# Shaping a nanobody against a UPF0102 protein

The target is UPF0102 protein SAMN02927930_00667, from Idiomarinaceae: MSRKTTGNAGEQAARRLLEQHGLQHVQSNYRCDLGEIDLIMRDHHHWVFVEVKSRDNEVFAHILEQITAAQCQRIRRCAQFFLMEHQLNEHTTALRFDVVTVVNSTQQAQWLQDAF

The starting binder is a 120-residue nanobody: EVQLVESGGGVVQPGGSLRLSCAASGFTFGNSYDSWVRQAPGKGPEWVSSITQSTGITYYADSVKGRFTISRDNSKNTLYLQMNSLRPEDTALYYCAREEFTDGRVRFKSSQGTLVTVSS

Predicted structure:
Amino acid sequence: MSRKTTGNAGEQAARRLLEQHGLQHVQSNYRCDLGEIDLIMRDHHHWVFVEVKSRDNEVFAHILEQITAAQCQRIRRCAQFFLMEHQLNEHTTALRFDVVTVVNSTQQAQWLQDAF
Amino acid sequence: EVQLVESGGGVVQPGGSLRLSCAASGFTFGNSYDSWVRQAPGKGPEWVSSITQSTGITYYADSVKGRFTISRDNSKNTLYLQMNSLRPEDTALYYCAREEFTDGRVRFKSSQGTLVTVSS
Repeated sequence: MSRKTTGNAGEQAARRLLEQHGLQHVQSNYRCDLGEIDLIMRDHHHWVFVEVKSRDNEVFAHILEQITAAQCQRIRRCAQFFLMEHQLNEHTTALRFDVVTVVNSTQQAQWLQDAF
Repeated sequence: EVQLVESGGGVVQPGGSLRLSCAASGFTFGNSYDSWVRQAPGKGPEWVSSITQSTGITYYADSVKGRFTISRDNSKNTLYLQMNSLRPEDTALYYCAREEFTDGRVRFKSSQGTLVTVSS
């Protein structure tokens, strides 16, 4: 039951959690021909690309089981396009790919750094 | 277009202090991530310190912790580096770098640099 959400509530909860931990918001819902990235954040040395996953309840296995290999690859490819647009070299730029899960009913969020 | 102009470099004896300034002029937008970077002769760039505009969170390289303090004055759009207890190994060209973020725009700027020489 993995559902990508572009809705304000889940994404806003994820963004708020990340900002509370000191990350700076760069962009939401970045789109390219290769895919979409829910949140792009700056965390000190890292450019952080975040997938937000909504879930209906707190019964949840490991967070990584909620994101498919194909989805990870699309996010990575789209991140490369973001870097190219801003003239950032992917081989010298520190990148991180994170997942945040949000429970729809409570807006409670779980953050997994460096998830993929 | 944003311009970054630094000042405050010079020659100082070991144990001395200097305060570097980096003023941003021109149009600025959005949130920013501001850094001091130094480069000693014949070496690559070394990150020194950073500060976030929105949250005021500061970061320091291990080599300068306890001796250097980064700050900013948002009303003057100016970044500072207070350098105390200077050592000869702090000798370098110091420059500031600014990353600005606003919904779909990312802008990078760096200054030319100001020389700091620590010698007796």

The target site comprises strand residues Gln24 to Ser28, Arg42, Asp43 and Trp47, loop residues Gly22, His44, His45 and Leu88, and helical Phe82 and His86. Numbering is sequential along each chain, not by an antibody scheme.

All structures and binding outcomes here are computed predictions, not measurements. Each candidate is compared with its parent, the best design so far.

## 1. Y33P/F101I/V106I/F108T

The starting nanobody has no reliable placement, so its contacts are unknown. Is binding lower or higher after Y33P/F101I/V106I/F108T?

Result: Lower, by prediction. The candidate cannot be placed reliably either, so contacts offer no explanation.

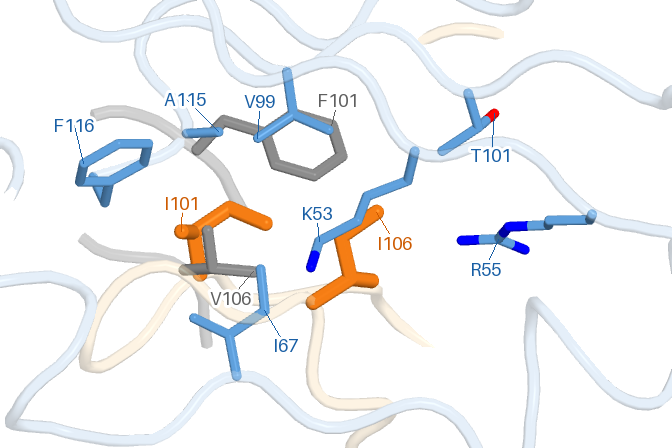
F101I/V106I near target Lys53, Ile67 and Phe116, with the parent overlaid on the candidate's pose, old side chains gray, new ones orange and target residues blue. The close-ups each come from a single predicted structure, whose polar contacts are dashed; the description keeps to bonds found in a majority of the models.

## 2. N31M/I57A/Y59Q/F101R

Again the old residues have no known partners. Is N31M/I57A/Y59Q/F101R neutral for binding?

Result: No, it is predicted to be detrimental. The pose stays uncertain, as does the cause.

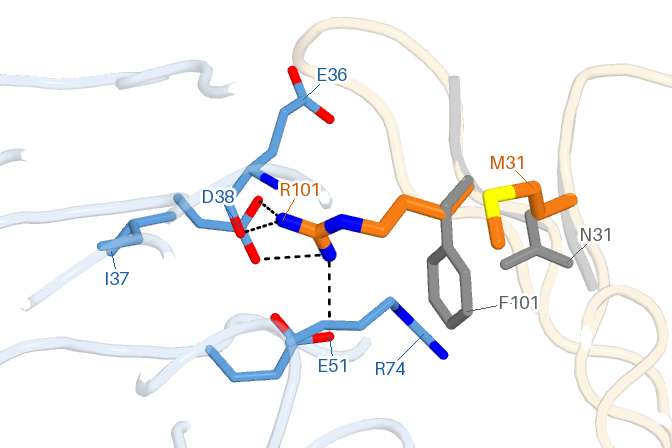
F101R/N31M near target Glu36, Asp38 and Glu51, with the parent overlaid on the candidate's pose.

## 3. N31H/T52S/Y59D/G104H

The parent is still the starting nanobody. Should N31H/T52S/Y59D/G104H be avoided?

Result: Yes, predicted binding drops. No dependable interface emerges to show why.

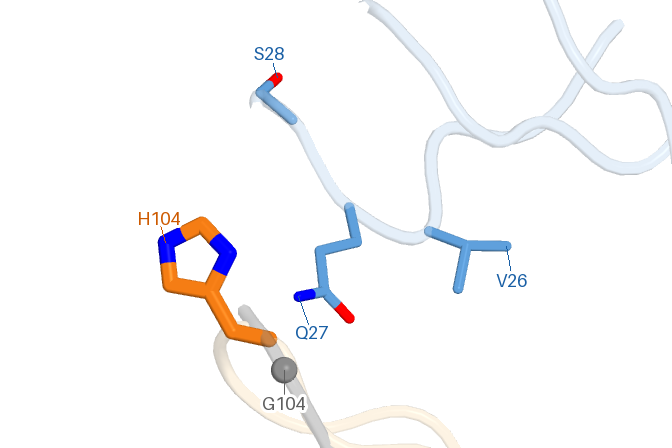
G104H beside target Val26, Gln27 and Ser28.

## 4. Y33Q/S50Q/E99Q/V106Y

From the same parent, does Y33Q/S50Q/E99Q/V106Y lower or raise binding?

Result: It lowers computed binding, again without a trustworthy pose to interpret.

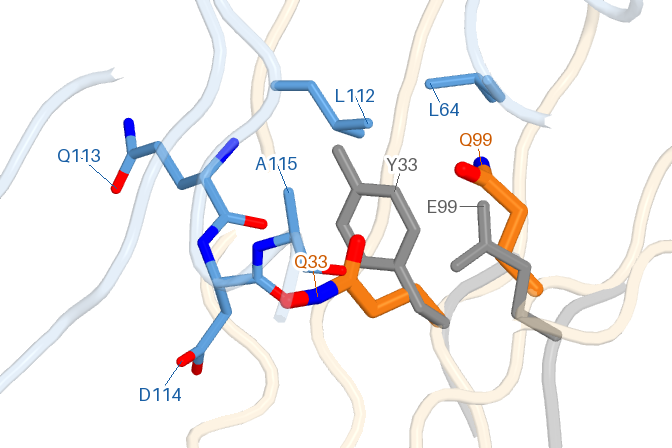
Y33Q/E99Q near target Leu64, Leu112 and Asp114, with the parent overlaid on the candidate's pose.

## 5. S32G/S54N/F101Y/V106I

These positions also lack known contacts. Is S32G/S54N/F101Y/V106I a neutral change?

Result: No, it is predicted to be beneficial, and this candidate becomes the parent.

A credible pose appears. The binder's Gly32 backbone and Asn54 hydrogen-bond to target Gln24. Binder Tyr101 rests against target Gln24, His25, Val26 and Arg42, while Ile106 meets target Val26, Trp47 and His86. Polar anchoring beside hydrophobic packing plausibly settles the nanobody, though no single change can take the credit.

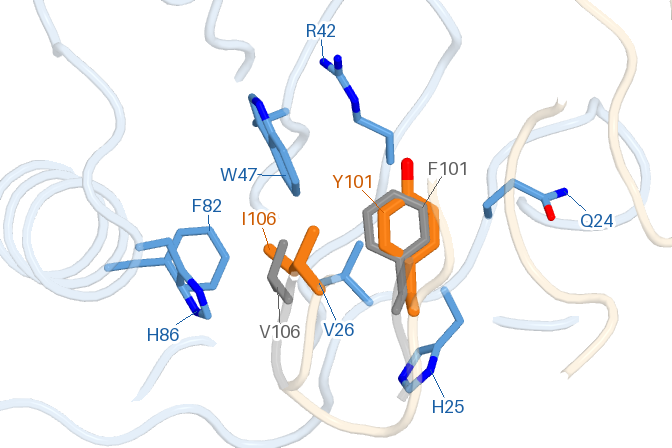
F101Y/V106I among target Gln24, Val26, Arg42, Trp47 and His86.

## 6. G32I/T55I/I106N

Binder Gly32 bonds to target Gln24, Thr55 grazes target Glu19 and Gln24, and Ile106 covers target Val26, Trp47 and His86. Should G32I/T55I/I106N be avoided?

Result: Yes, predicted binding falls sharply, and the pose becomes uncertain. Isoleucine may crowd position 32, and polar asparagine probably suits the largely hydrophobic patch poorly.

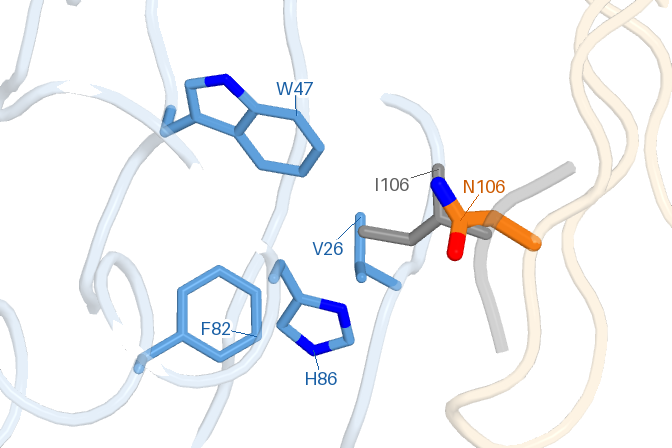
I106N overlaid on the parent's pose, near target Val26, Trp47, Phe82 and His86.

## 7. T52N/T102N/F108R

Binder Thr52 leans on target Gln24, while binder Thr102 and Phe108 have no lasting contacts. Is binding lower or higher after T52N/T102N/F108R?

Result: Higher, by prediction, and these changes carry forward.

Asn52 keeps the packing and hydrogen-bonds to target Gln24 and the Gly22 backbone. Binder Arg108 bonds to the target's His86 backbone, Asn102 brushes target Val26, and binder Asp103 pairs backbones with that valine. The added hydrogen bonding probably helps, although the changes are not separated here.

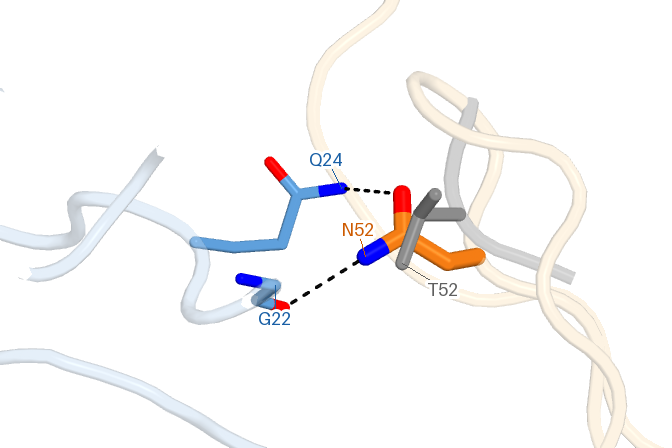
T52N beside target Gly22 and Gln24.

## 8. G32S/N52T/N54S/I106V

Binder Gly32, Asn52 and Asn54 all bond to target Gln24, and Ile106 lies against target Val26, Trp47, Phe82 and His86. Is restoring the starting residues with G32S/N52T/N54S/I106V neutral?

Result: No, it is predicted to be strongly detrimental.

Ser32 keeps the backbone bond, but Thr52 and Ser54 lose the asparagines' hydrogen bonds, and Val106 reaches only target His86. The shorter side chains seem unable to span the gaps.

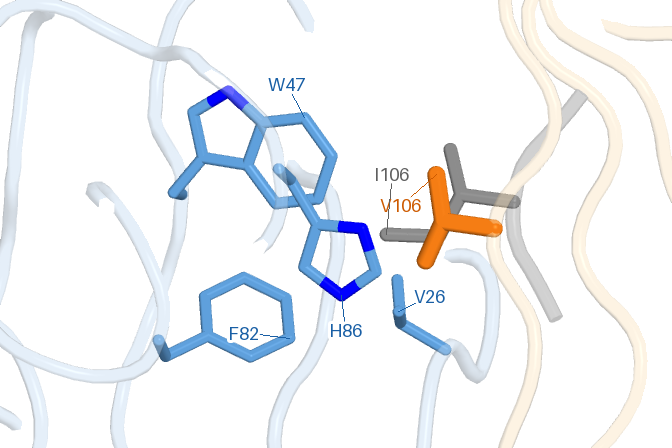
I106V beside target Val26, Trp47, Phe82 and His86.

## 9. T55S

Binder Thr55 makes no persistent contact with the target. Should T55S be avoided?

Result: No, it boosts predicted binding, giving a new parent.

Ser55 has no steady partner either. Elsewhere, binder Ser50 gains a hydrogen bond to target His44, while binder Tyr33 loses its bond to the target's Gly22 backbone. Removing a methyl group may let the loop settle differently, but local contacts do not explain the gain.

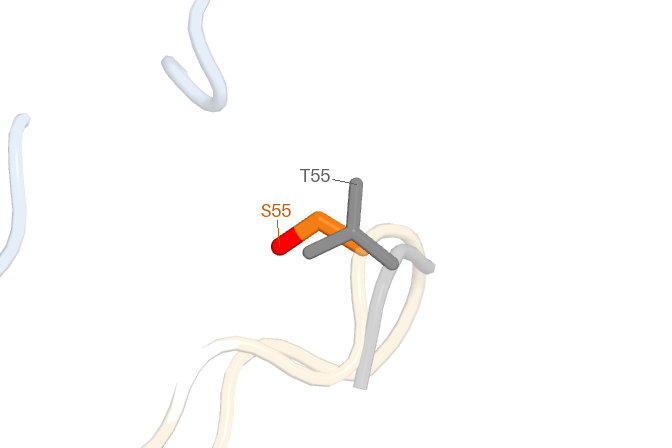
T55S, with no target residue near enough to draw.

## 10. G104L

Binder Gly104 hydrogen-bonds backbone to backbone with target Val26. Is binding lower or higher after G104L?

Result: Much lower, by prediction.

Leu104 loses that bond and finds no stable contact, and binder Asp103 stops packing against target His25. Glycine probably permits a backbone shape or close approach that leucine cannot.

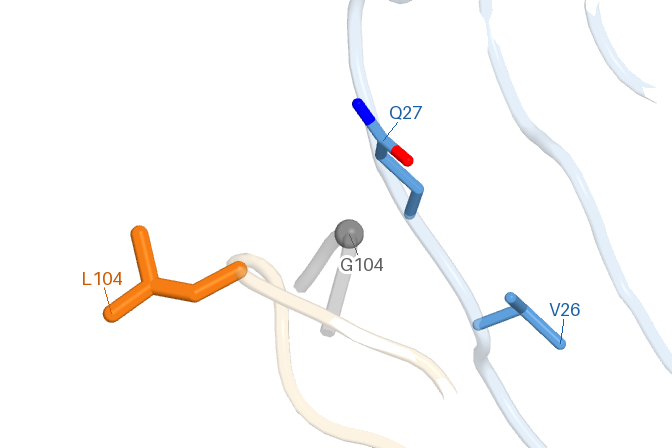
G104L beside target Val26 and Gln27.

## 11. S50Y/N52S/N54S/D103H

Binder Ser50 bonds to target His44, Asn52 and Asn54 hold target Gln24, and Asp103 runs along target His25, Val26 and Ser28. Is S50Y/N52S/N54S/D103H neutral for binding?

Result: No, the predicted harm is large, and no reliable pose remains. Disturbing several polar anchors together is a likely cause, but the blame cannot be divided.

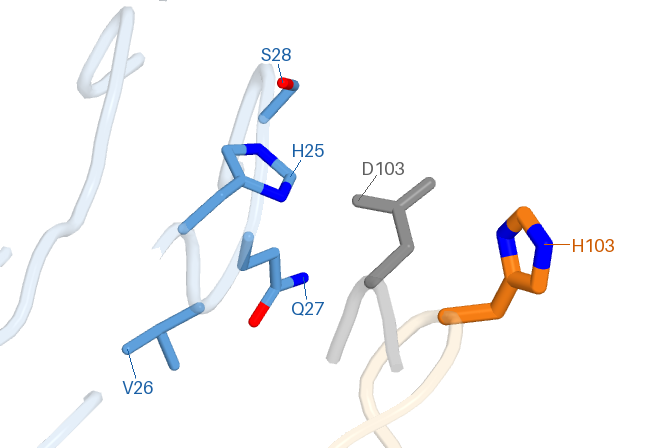
D103H overlaid on the parent's pose, along target His25 to Ser28.

## 12. G32S/R105K/I106V

Binder Gly32 bonds to target Gln24, Arg105 has no steady partner, and Ile106 touches target Val26, Trp47 and His86. Should G32S/R105K/I106V be avoided?

Result: Yes, computed binding drops steeply.

Ser32 retains the backbone bond and Lys105 stays unengaged, but Val106 again keeps only target His86. Binder Asn54 also releases target Gln24. As in candidate 8, lost hydrophobic packing is a plausible cause, though both candidates also carry G32S.

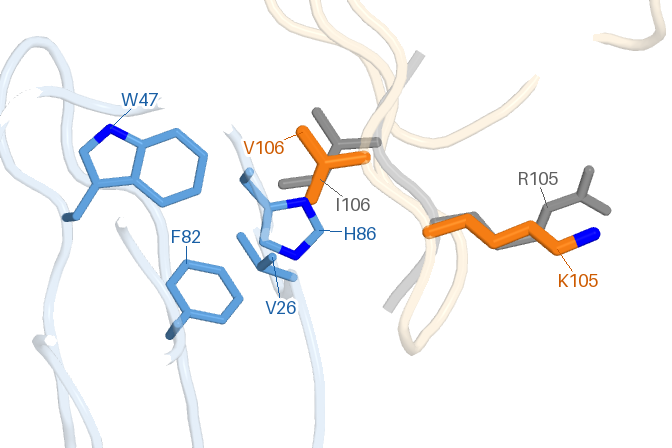
I106V/R105K with target Val26, Trp47, Phe82 and His86.

## 13. Y33W

Binder Tyr33 sits against target Gln24, Arg42 and His44, bonding to the His44 backbone. Does Y33W lower or raise binding?

Result: Neither; predicted binding is essentially the same, and the parent keeps tyrosine.

Trp33 packs against target Gln24, Asp43 and His44 and bonds to the Arg42 backbone. One aromatic hydrogen-bond donor apparently substitutes for another. Binder Ser50 loses its bond to target His44, suggesting that this bond is dispensable.

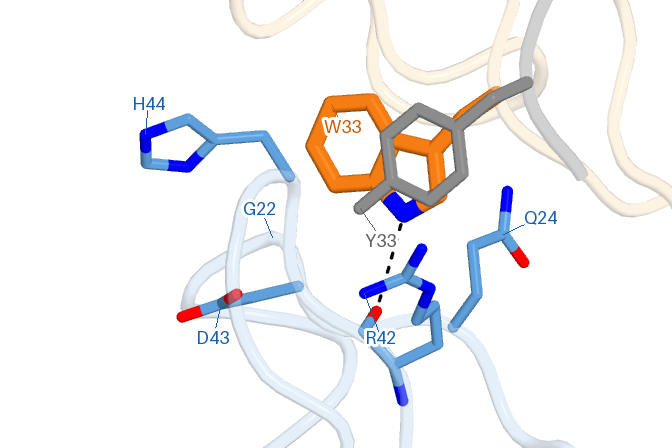
Y33W among target Gln24, Arg42, Asp43 and His44.

## 14. N52I

Binder Asn52 packs against target Gln24 and hydrogen-bonds to it and to the Gly22 backbone. Is N52I a neutral change?

Result: No, it is predicted to be highly detrimental.

Ile52 preserves the packing, but its side chain cannot hydrogen-bond, and neighboring Asn54 also loses its bond to target Gln24. This isolated change suggests that similar bulk cannot replace the amide.

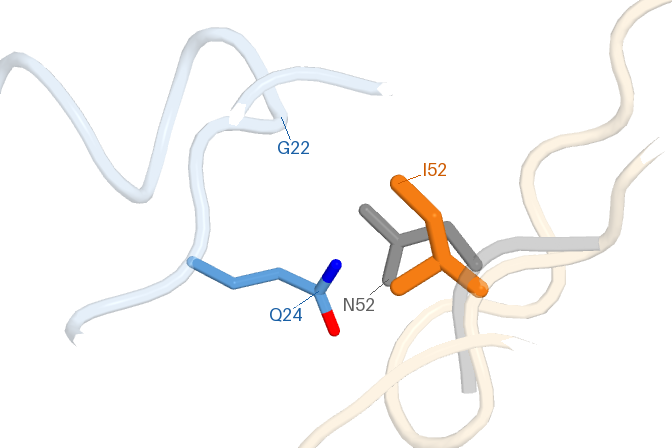
N52I beside target Gly22 and Gln24.

## 15. G32S/N52T/Q53S

Binder Gly32 and Asn52 bond to target Gln24, which binder Gln53 only skims. Should G32S/N52T/Q53S be avoided?

Result: Yes, modeled binding drops.

Ser32 and Ser53 keep their predecessors' contacts, whereas Thr52 retains only packing. Binder Tyr33 also slips off target Gln24. Threonine is polar but probably lacks asparagine's reach, though the other changes may contribute.

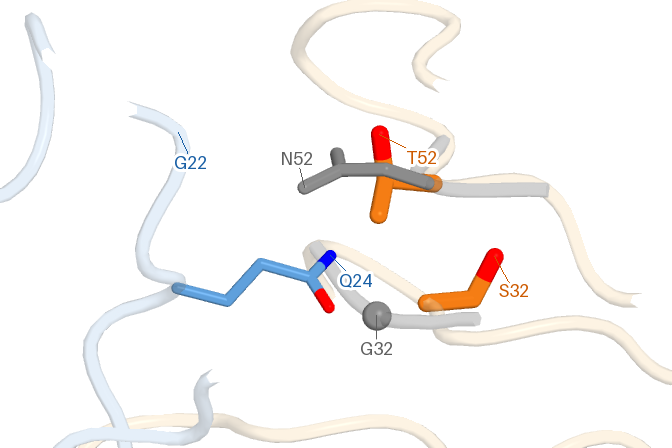
N52T/G32S near target Gly22 and Gln24.

## 16. G32Q/G104A/R108I

The backbones of binder Gly32 and Gly104 bond to target Gln24 and Val26, respectively, and Arg108 lightly touches target Trp47, His86 and Leu88. Is binding lower or higher after G32Q/G104A/R108I?

Result: Far lower, by prediction, with no dependable placement. Adding side chains at the glycines may obstruct close backbone contacts, although losing the arginine could also matter.

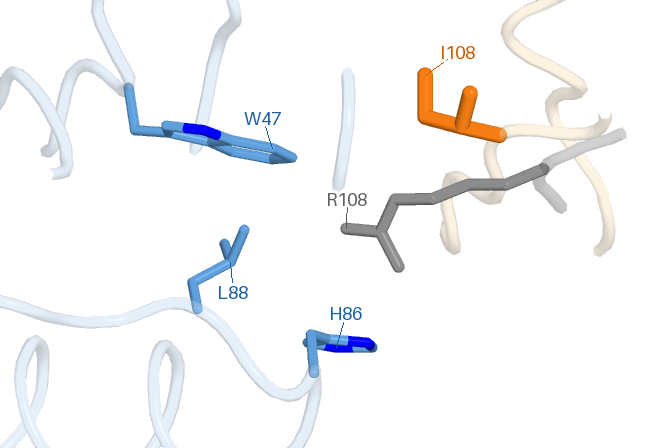
R108I overlaid on the parent's pose, near target Trp47, His86 and Leu88.

## 17. Y59T

Binder Tyr59 rests against target His44. Is Y59T neutral for binding?

Result: No, it is predicted to be detrimental.

Thr59 still touches target His44 and adds a hydrogen bond to it, while binder Ser50 loses its own. The broad aromatic ring probably covers the histidine better than a small polar group does.

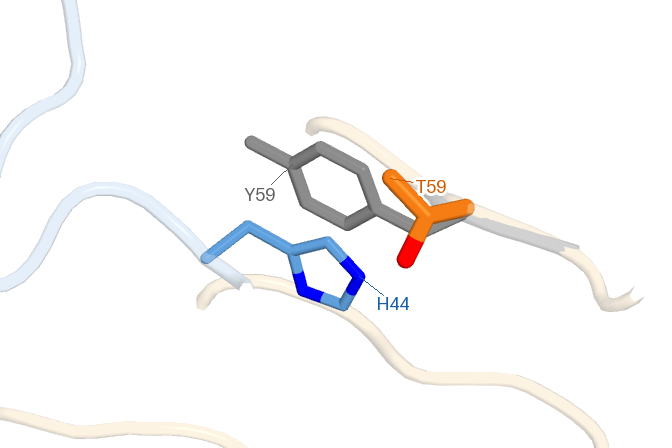
Y59T beside target His44.

## What this target wants

The best design is candidate 9, which carries S32G/T52N/S54N/T55S/F101Y/T102N/V106I/F108R. Its interface is confidently modeled, and it is predicted to bind far better than the start.

Its sequence is: EVQLVESGGGVVQPGGSLRLSCAASGFTFGNGYDSWVRQAPGKGPEWVSSINQNSGITYYADSVKGRFTISRDNSKNTLYLQMNSLRPEDTALYYCAREEYNDGRIRRKSSQGTLVTVSS

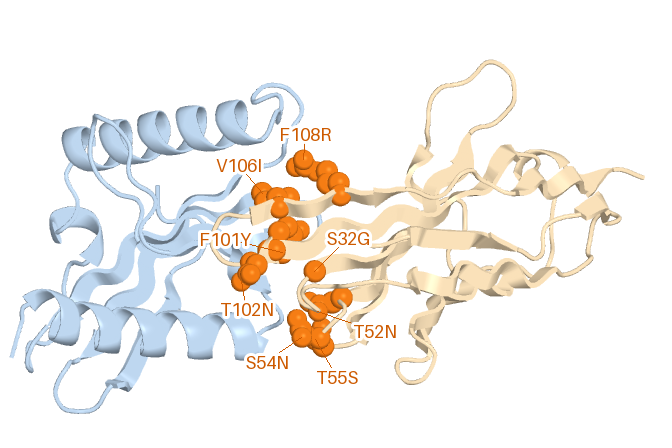
The final complex, with the target pale blue, the binder pale orange and side chains that differ from the start as orange spheres.

Around target Gln24, the predictions favor asparagines at binder positions 52 and 54, with the clearest evidence for Asn52. They also favor Gly32, although it is never changed alone, and serine over threonine at 55, apparently through an indirect effect. Along the target strand, binder Asp103 and Gly104 supply backbone pairing with Val26.

Packing surrounds these hydrogen bonds. The favored designs put Ile106 against target Val26, Trp47 and His86, and Tyr101 against target Arg42, which also forms a salt bridge with binder Glu99. Near target His44, the predictions prefer tyrosine to threonine at binder position 59 and accept tyrosine or tryptophan at 33.

They argue against adding bulk at binder position 104, replacing the amide at 52 with a shorter or nonpolar group and, on evidence from combined changes, making 106 smaller or polar.